Fitting a nanobody to an acidic site on an XRE family regulator

Charged side chains are costly to pull out of water, and this site mixes several, mostly acidic, with small nonpolar patches. A binder must cover the patches without stranding the charges. The target is an XRE family transcriptional regulator from Bacillales.

Target sequence: MRKIRNNLKSLLESKGWEQKKLSEVTGIREATISDMCRNINKMYSRQVLEKIADALEIDDINKIIEIENG

Starting nanobody: QVQLQESGGGLVQAGGSLRLSCAASGRTFSYYAMGWFRKAPGKEREFVAAITRSGGRTYYADSVKGRFAFSRDNAKNTVYLQMNSLKPEDTAVYYCVAALLLFGIKSGRLEDAYWGQGTQVTVSS

The predicted pose of the binder on its target:
Amino acid sequence: MRKIRNNLKSLLESKGWEQKKLSEVTGIREATISDMCRNINKMYSRQVLEKIADALEIDDINKIIEIENG
Amino acid sequence: QVQLQESGGGLVQAGGSLRLSCAASGRTFSYYAMGWFRKAPGKEREFVAAITRSGGRTYYADSVKGRFAFSRDNAKNTVYLQMNSLKPEDTAVYYCVAALLLFGIKSGRLEDAYWGQGTQVTVSS
Repeated sequence: MRKIRNNLKSLLESKGWEQKKLSEVTGIREATISDMCRNINKMYSRQVLEKIADALEIDDINKIIEIENG
Repeated sequence: QVQLQESGGGLVQAGGSLRLSCAASGRTFSYYAMGWFRKAPGKEREFVAAITRSGGRTYYADSVKGRFAFSRDNAKNTVYLQMNSLKPEDTAVYYCVAALLLFGIKSGRLEDAYWGQGTQVTVSS
């Protein structure tokens, strides 16, 4: 079965952003961002993904979340 | 947190050009997406243009596409709106706006946005 994971931790590292900066820009709680960076969320709200894409200027959803082939 | 001051407005004949500037105070200017809105007498305020925090993408109202160009210089804390081929219907007060999310500008959801005081653009026929 295919699994979904997110790349938020790598994205923040590549841009030199701390989790707190993303929280400040997006209004997303730091705890939610921390959980995403650890890939422990069972669900991703559309709004959270849209805010992250806006803040990090990402046009390709596959840069944020992707299907992991094991 | 950010204060915005527009300049560059004035009176110009149809077909002419103007360049608006919006200077921002504060070190966090690069955190903000920027936009321009305009308000003409008897009309609702309308979206003109938006630019991402990095300057990598710009967006325009259909009425100004191909005539207006939006740019930013984060080192100078300034954005510019180059307005070419001006028409009488472009006459309005032009407002610079700063928002943390580009979506707020493009959707008109500007509750947490910072606004300049506006600069008058008048295009005579």

All structures and binding effects here are computed, not measured. Numbering runs sequentially along each chain, with no antibody scheme. Mutations are always in the binder, and the residues they contact are the target's. Each mutant is compared with the working design, the best so far, which stays unless replaced.

1. Problem: Arginine 57 to tyrosine, leucine 102 to alanine and phenylalanine 103 to glycine come together. In CDR2, Arg57 forms a salt bridge with target Asp59; in CDR3, the backbones of 102 and 103 hydrogen-bond to target Asp54. Is this an upgrade? Solution: No, a predicted downgrade, with no reliable pose. Losing the salt bridge or loosening CDR3 could be responsible.

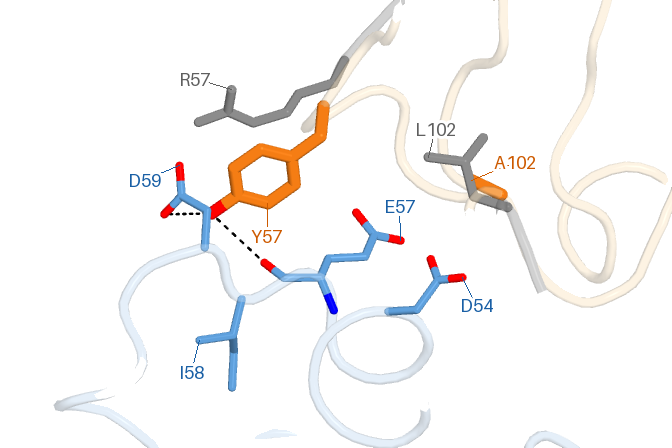
Arginine 57 to tyrosine and leucine 102 to alanine near target Asp54, Glu57 and Asp59, with old side chains gray, new ones orange and target residues blue. In every panel, a dashed line is a polar contact in that particular model; the text counts only contacts that most of the models share.

2. Problem: Rate tyrosine 31 to tryptophan, threonine 52 to phenylalanine and glycine 56 to alanine. Tyr31 in CDR1 touches target Lys21, Thr52 hydrogen-bonds to target Glu57, and Gly56 has no steady partner. Solution: Positive for predicted affinity; this becomes the working design. Trp31 spans target Lys21, Glu24 and Val25, and binder Leu100 also reaches Val25. Phe52 rests against Glu57 without the hydrogen bond, and Ala56 grazes it. Broader aromatic coverage probably helps.

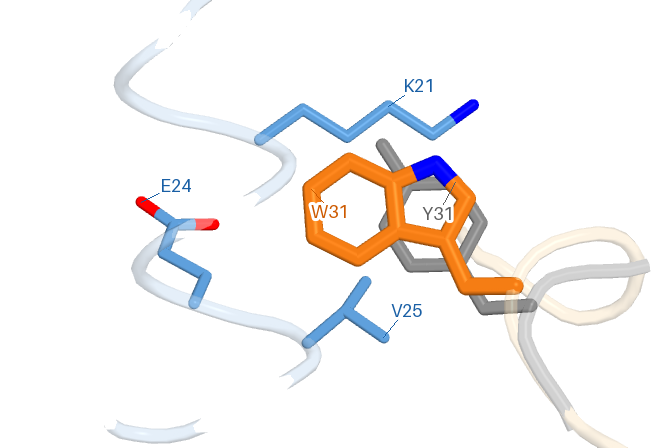
Tyrosine 31 to tryptophan beside target Lys21, Glu24 and Val25.

3. Problem: Would serine 30 to aspartate, leucine 102 to alanine and aspartate 112 to glutamate hurt the grip? Only Leu102 has a steady contact, its backbone bond to target Asp54. Solution: Yes, predicted binding weakens greatly and the pose becomes uncertain. The contacts do not explain why, since alanine can make the same backbone bond.

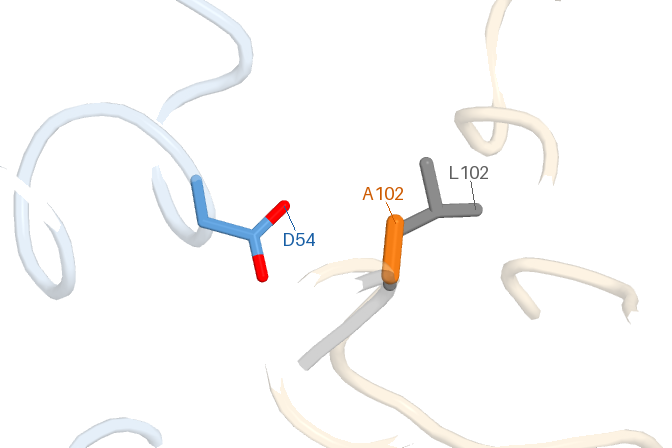
Leucine 102 to alanine beside target Asp54.

4. Problem: What follows from arginine 53 to histidine with phenylalanine 103 to leucine? Arg53 lies against target Trp17 and Ala55, bonding to Ala55's backbone and, through its own backbone, to Glu57. Phe103's backbone binds target Asp54. Solution: Predicted binding becomes much weaker, with no dependable pose. Histidine may be too short to replace arginine, though Leu103 could share the blame.

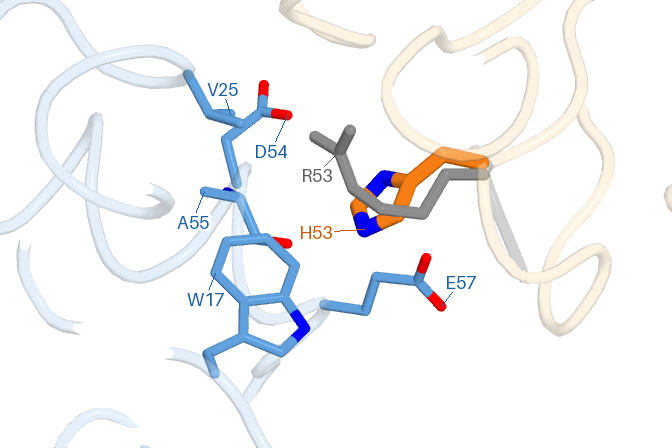
Arginine 53 to histidine, laid onto the earlier pose near target Trp17, Ala55 and Glu57.

5. Problem: Are tryptophan 31 to tyrosine and phenylalanine 52 to threonine an upgrade? Trp31 covers target Lys21, Glu24 and Val25, and Phe52 touches target Glu57. Solution: No, a predicted downgrade. Tyr31 reaches only Lys21, and Thr52 hardly meets Glu57. Because binder Ala56 remains, the aromatic pair appears to matter, though neither member is isolated.

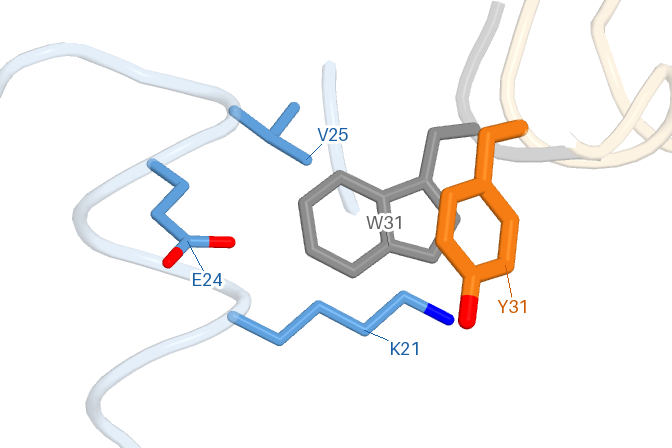
Tryptophan 31 to tyrosine beside target Lys21, Glu24 and Val25.

6. Problem: Rate leucine 100 to glutamate, leucine 102 to methionine and phenylalanine 103 to tyrosine. Leu100 touches target Val25, while the other two offer their backbones to target Asp54. Solution: Strongly negative for predicted affinity, and no clear pose emerges. Glu100 plausibly suffers from bringing negative charge beside nonpolar Val25 and acidic Glu24 on the target.

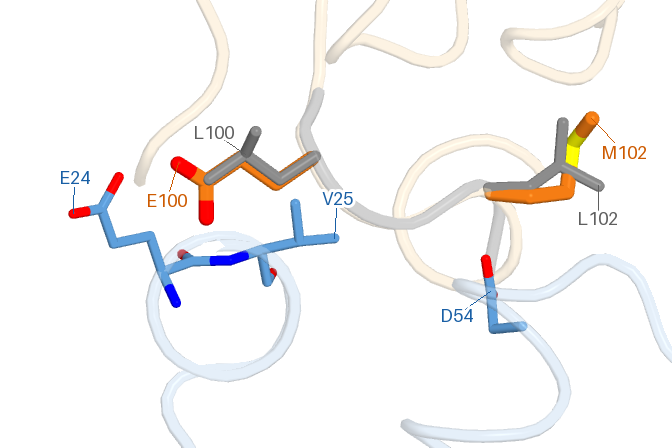
Leucine 100 to glutamate and leucine 102 to methionine, laid onto the earlier pose near target Glu24, Val25 and Asp54.

7. Problem: Would arginine 53 to lysine, alanine 56 to glycine and leucine 101 to methionine hurt? Arg53 engages target Trp17, Ala55 and Glu57, Ala56 grazes Glu57, and Leu101 sits against Asp54 and Ala55. Solution: Yes, predicted binding falls sharply, leaving the pose unresolved. Lysine keeps the charge but lacks arginine's flat hydrogen-bonding group, so shape may matter, here or at binder position 101.

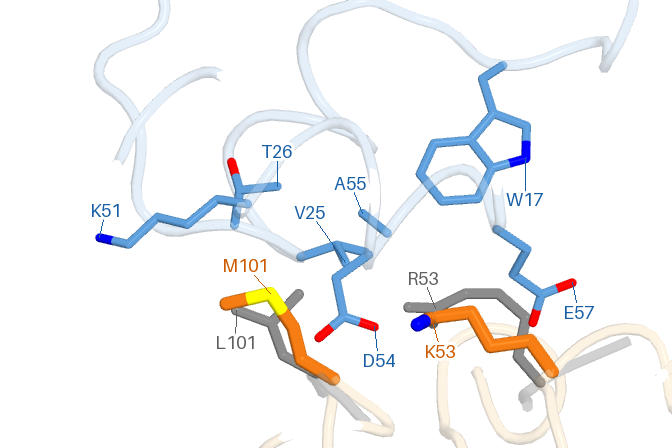
Arginine 53 to lysine and leucine 101 to methionine near target Trp17, Asp54, Ala55 and Glu57.

8. Problem: What do arginine 57 to tyrosine, leucine 102 to alanine and phenylalanine 103 to glycine do now? Arg57 currently has no steady contact, and the backbones of 102 and 103 bind target Asp54. Solution: Predicted binding becomes stronger, and all three mutations are kept. Tyr57 lies against target Glu57 and hydrogen-bonds to Asp59, while both backbone bonds survive. The same set loses in mutant 1, perhaps because there it costs a salt bridge that is already absent here.

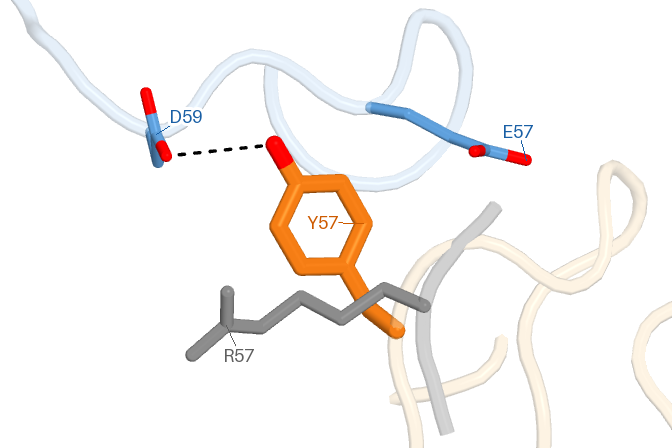
Arginine 57 to tyrosine beside target Glu57 and Asp59.

9. Problem: Are arginine 53 to threonine, leucine 100 to phenylalanine and leucine 101 to glycine an upgrade? Arg53 contacts target Trp17, Ala55 and Glu57, Leu100 touches Val25, and Leu101 covers Lys51, Asp54 and Ala55. Solution: No, a large predicted downgrade without a trustworthy pose. Shortening both 53 and 101 probably removes too much contact surface.

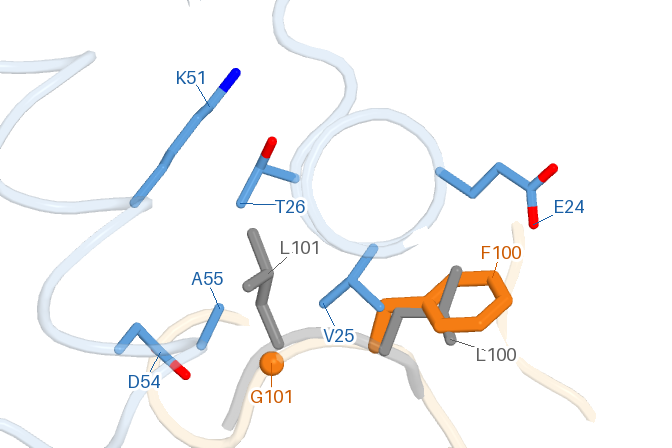
Leucine 100 to phenylalanine and leucine 101 to glycine, laid onto the earlier pose near target Val25, Lys51, Asp54 and Ala55.

10. Problem: Rate arginine 53 to tyrosine, leucine 100 to arginine and glycine 103 to tyrosine. The old residues meet target Trp17, Ala55 and Glu57 (Arg53), Val25 (Leu100) and Asp54 (Gly103's backbone). Solution: Very negative for predicted affinity, with no settled pose. Tyrosine may miss arginine's bond to the Ala55 backbone, and a charge may suit Val25 poorly.

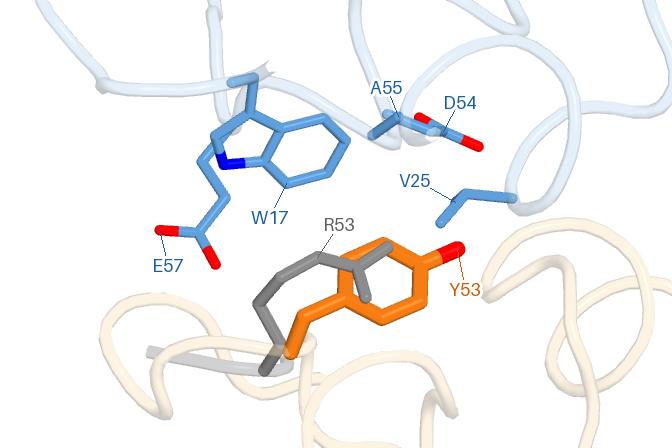
Arginine 53 to tyrosine near target Trp17, Ala55 and Glu57.

11. Problem: Would leucine 101 to histidine, alanine 102 to valine and glycine 103 to alanine hurt? Leu101 covers target Lys51, Asp54 and Ala55, and its neighbours' backbones bind Asp54. Solution: Yes, predicted binding is far weaker and the placement unreliable. Polar histidine or branched valine may disturb this stretch; size alone is an unlikely cause at 102 and 103, which earlier hold larger residues.

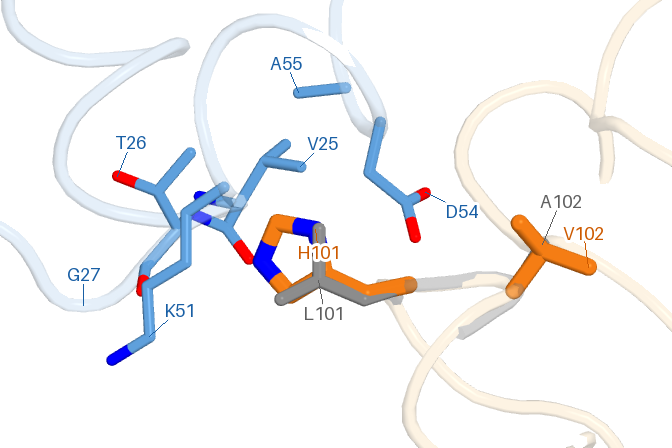
Leucine 101 to histidine and alanine 102 to valine, laid onto the earlier pose near target Lys51, Asp54 and Ala55.

12. Problem: What comes of serine 30 to aspartate with serine 107 to tyrosine? Neither serine steadily touches the target. Solution: Predicted binding becomes stronger, giving a new working design. Neither new residue makes steady contact, but binder Arg53 regains packing against target Ala55, and Tyr57 gains it against target Asp59. The effect may be indirect, through loop shape.

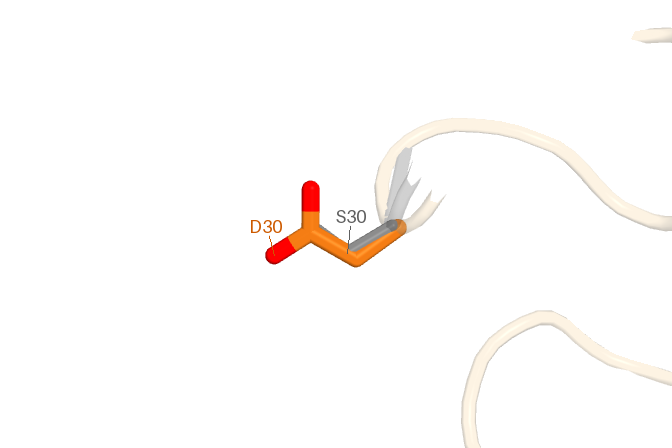
Serine 30 to aspartate, with no target residue close enough to draw.

13. Problem: Are tryptophan 31 to tyrosine, phenylalanine 52 to threonine and tyrosine 57 to arginine an upgrade? Trp31 covers target Lys21, Glu24 and Val25, Phe52 touches Asp54 and Glu57, and Tyr57 engages Glu57 and Asp59. Solution: No, a steep predicted downgrade with no convincing pose. Restoring these starting residues probably sacrifices aromatic packing at both ends of the site.

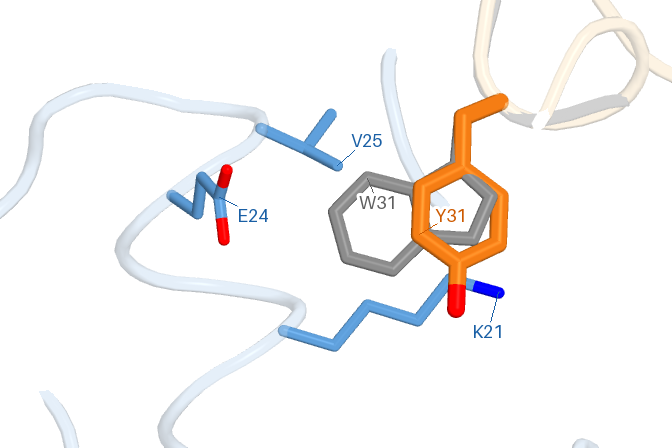
Tryptophan 31 to tyrosine, laid onto the earlier pose near target Lys21, Glu24 and Val25.

14. Problem: Rate tryptophan 31 to tyrosine, serine 54 to asparagine and tyrosine 57 to lysine. Trp31 spans target Lys21, Glu24 and Val25, Ser54 hydrogen-bonds to Glu57 through side chain and backbone, and Tyr57 meets Glu57 and Asp59. Solution: Heavily negative for predicted affinity, with the pose in doubt. Asparagine may not reproduce serine's compact bonding, and lysine's charge seemingly cannot offset the losses.

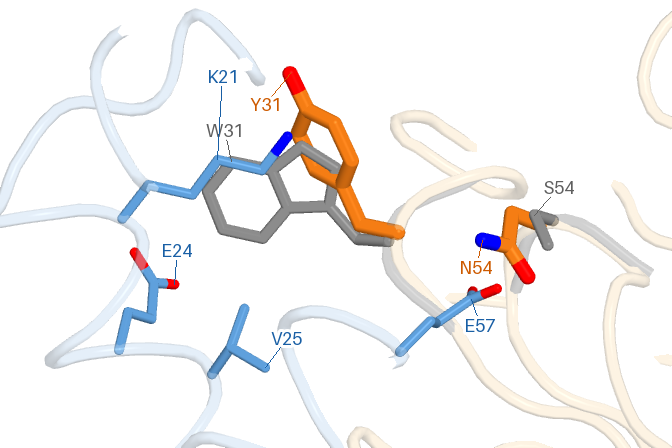
Tryptophan 31 to tyrosine and serine 54 to asparagine, laid onto the earlier pose near target Lys21, Glu24, Val25 and Glu57.

15. Problem: Would tryptophan 31 to tyrosine, arginine 53 to proline and alanine 102 to proline hurt? Trp31 covers target Lys21, Glu24 and Val25, Arg53 holds Trp17, Ala55 and Glu57, and Ala102 binds Asp54. Solution: Yes, predicted binding drops severely and no firm pose remains. Proline lacks a backbone NH, so it probably forfeits the backbone bonds to target Glu57 and Asp54.

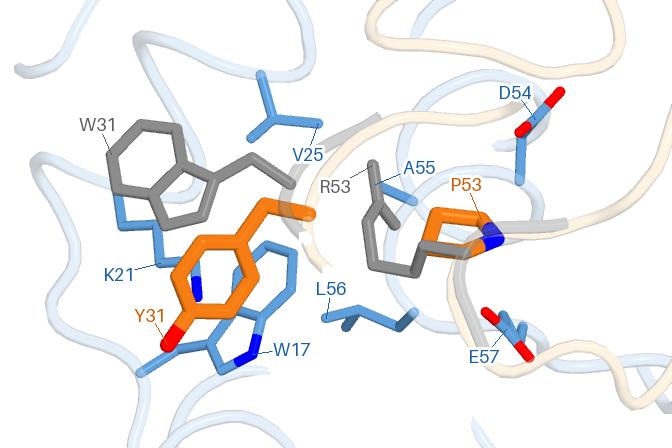
Arginine 53 to proline and tryptophan 31 to tyrosine, laid onto the earlier pose near target Trp17, Lys21, Ala55 and Glu57.

16. Problem: What follows from leucine 100 to tyrosine, glycine 104 to valine and aspartate 112 to glutamate? Only Leu100 has a steady partner, target Val25. Solution: Predicted binding becomes stronger, and all three carry forward. Tyr100 lies against target Glu24 and Val25 and hydrogen-bonds to Glu24, while binder Trp31 gives up Val25. Tyrosine's ring and hydroxyl likely suit this mixed patch, although Val104 and Glu112 could help without steady contact.

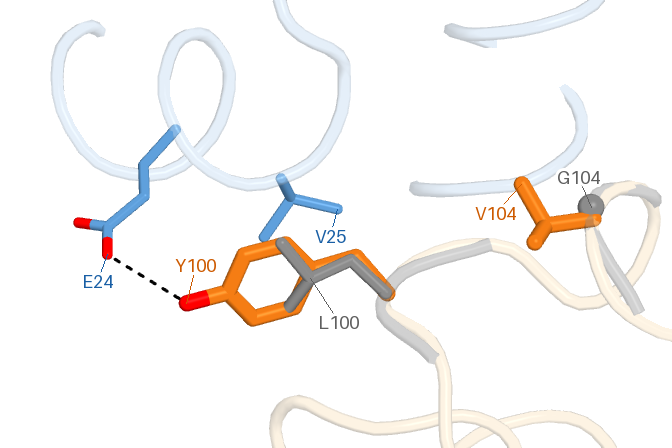
Leucine 100 to tyrosine and glycine 104 to valine, with target Glu24 and Val25.

17. Problem: Are alanine 56 to methionine, tyrosine 57 to aspartate and leucine 101 to phenylalanine an upgrade? Ala56 brushes target Glu57, Tyr57 engages Glu57 and Asp59, and Leu101 covers Lys51, Asp54 and Ala55. Solution: No, a major predicted downgrade lacking a credible pose. Aspartate probably repels the target's acids, and the larger residues may crowd the interface.

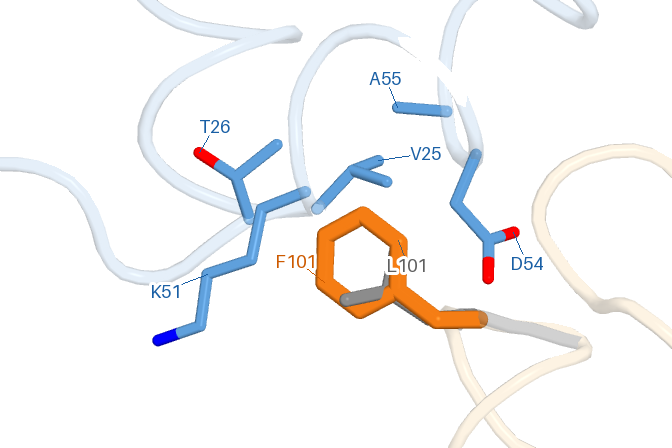
Leucine 101 to phenylalanine, laid onto the earlier pose near target Lys51, Asp54 and Ala55.

18. Problem: Rate arginine 53 to proline, tyrosine 57 to arginine and tyrosine 100 to leucine. Arg53 holds target Trp17, Ala55 and Glu57, Tyr57 bonds to Asp59, and Tyr100 bonds to Glu24 and covers Val25. Solution: Negative for predicted affinity, though a pose survives. Pro53 only skims Glu57, Arg57 forms a salt bridge with Asp59, Leu100 retains just Val25, and binder Leu101 gains target Thr26. The new contacts apparently cannot repay the lost hydrogen bonds and packing.

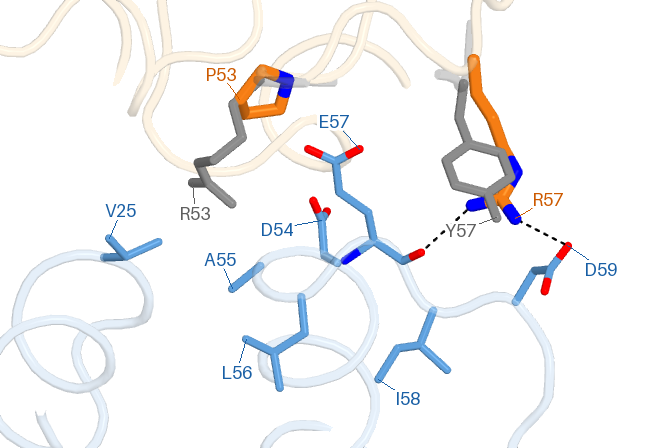
Arginine 53 to proline and tyrosine 57 to arginine near target Ala55, Glu57 and Asp59.

19. Problem: Would phenylalanine 52 to aspartate, tyrosine 57 to histidine and tyrosine 100 to asparagine hurt? Phe52 touches target Asp54 and Glu57, Tyr57 meets Glu57 and Asp59, and Tyr100 meets Glu24 and Val25. Solution: Yes, predicted binding is much weaker, with no assured pose. Three large rings give way to smaller polar groups, and Asp52 probably faces repulsion from the target's acids.

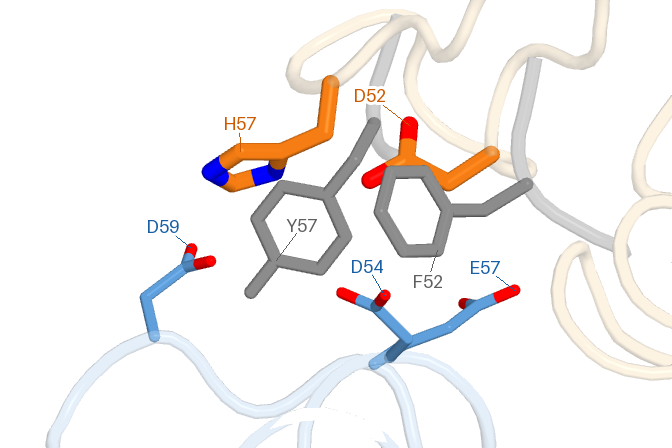
Tyrosine 57 to histidine and phenylalanine 52 to aspartate near target Asp54, Glu57 and Asp59.

The best design is mutant 16, which also carries the mutations of mutants 2, 8 and 12. Its modelled interface is confident, and its predicted binding is far better than the start's.

Final sequence: QVQLQESGGGLVQAGGSLRLSCAASGRTFDWYAMGWFRKAPGKEREFVAAIFRSGAYTYYADSVKGRFAFSRDNAKNTVYLQMNSLKPEDTAVYYCVAAYLAGVIKYGRLEEAYWGQGTQVTVSS

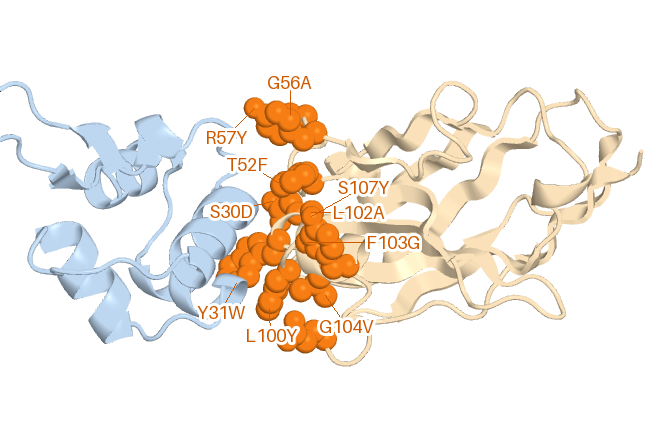
The final complex, with the target pale blue, the binder pale orange and side chains that differ from the start as orange spheres.

The predictions favor meeting this acidic target with aromatic rings and hydrogen bonds. Binder Trp31 covers target Lys21 and Glu24, and Phe52 covers Asp54 and Glu57. Tyrosines at 57 and 100 pack while bonding to target Asp59 and Glu24 respectively. Long, flat-ended Arg53 bridges target Trp17, Ala55 and Glu57, small Ser54 bonds to Glu57, and nonpolar Leu101 fits against Lys51, Asp54 and Ala55. Binder positions 102 and 103 hold target Asp54 through their backbones, so alanine and glycine suffice.

The predictions disfavor acids at binder positions 52, 57 and 100, proline where a backbone bond is needed, and replacing Arg53 or Leu101. These lessons all come from grouped mutations, and context matters: every mutation in the losing mutants 1 and 3 ends up in the best design.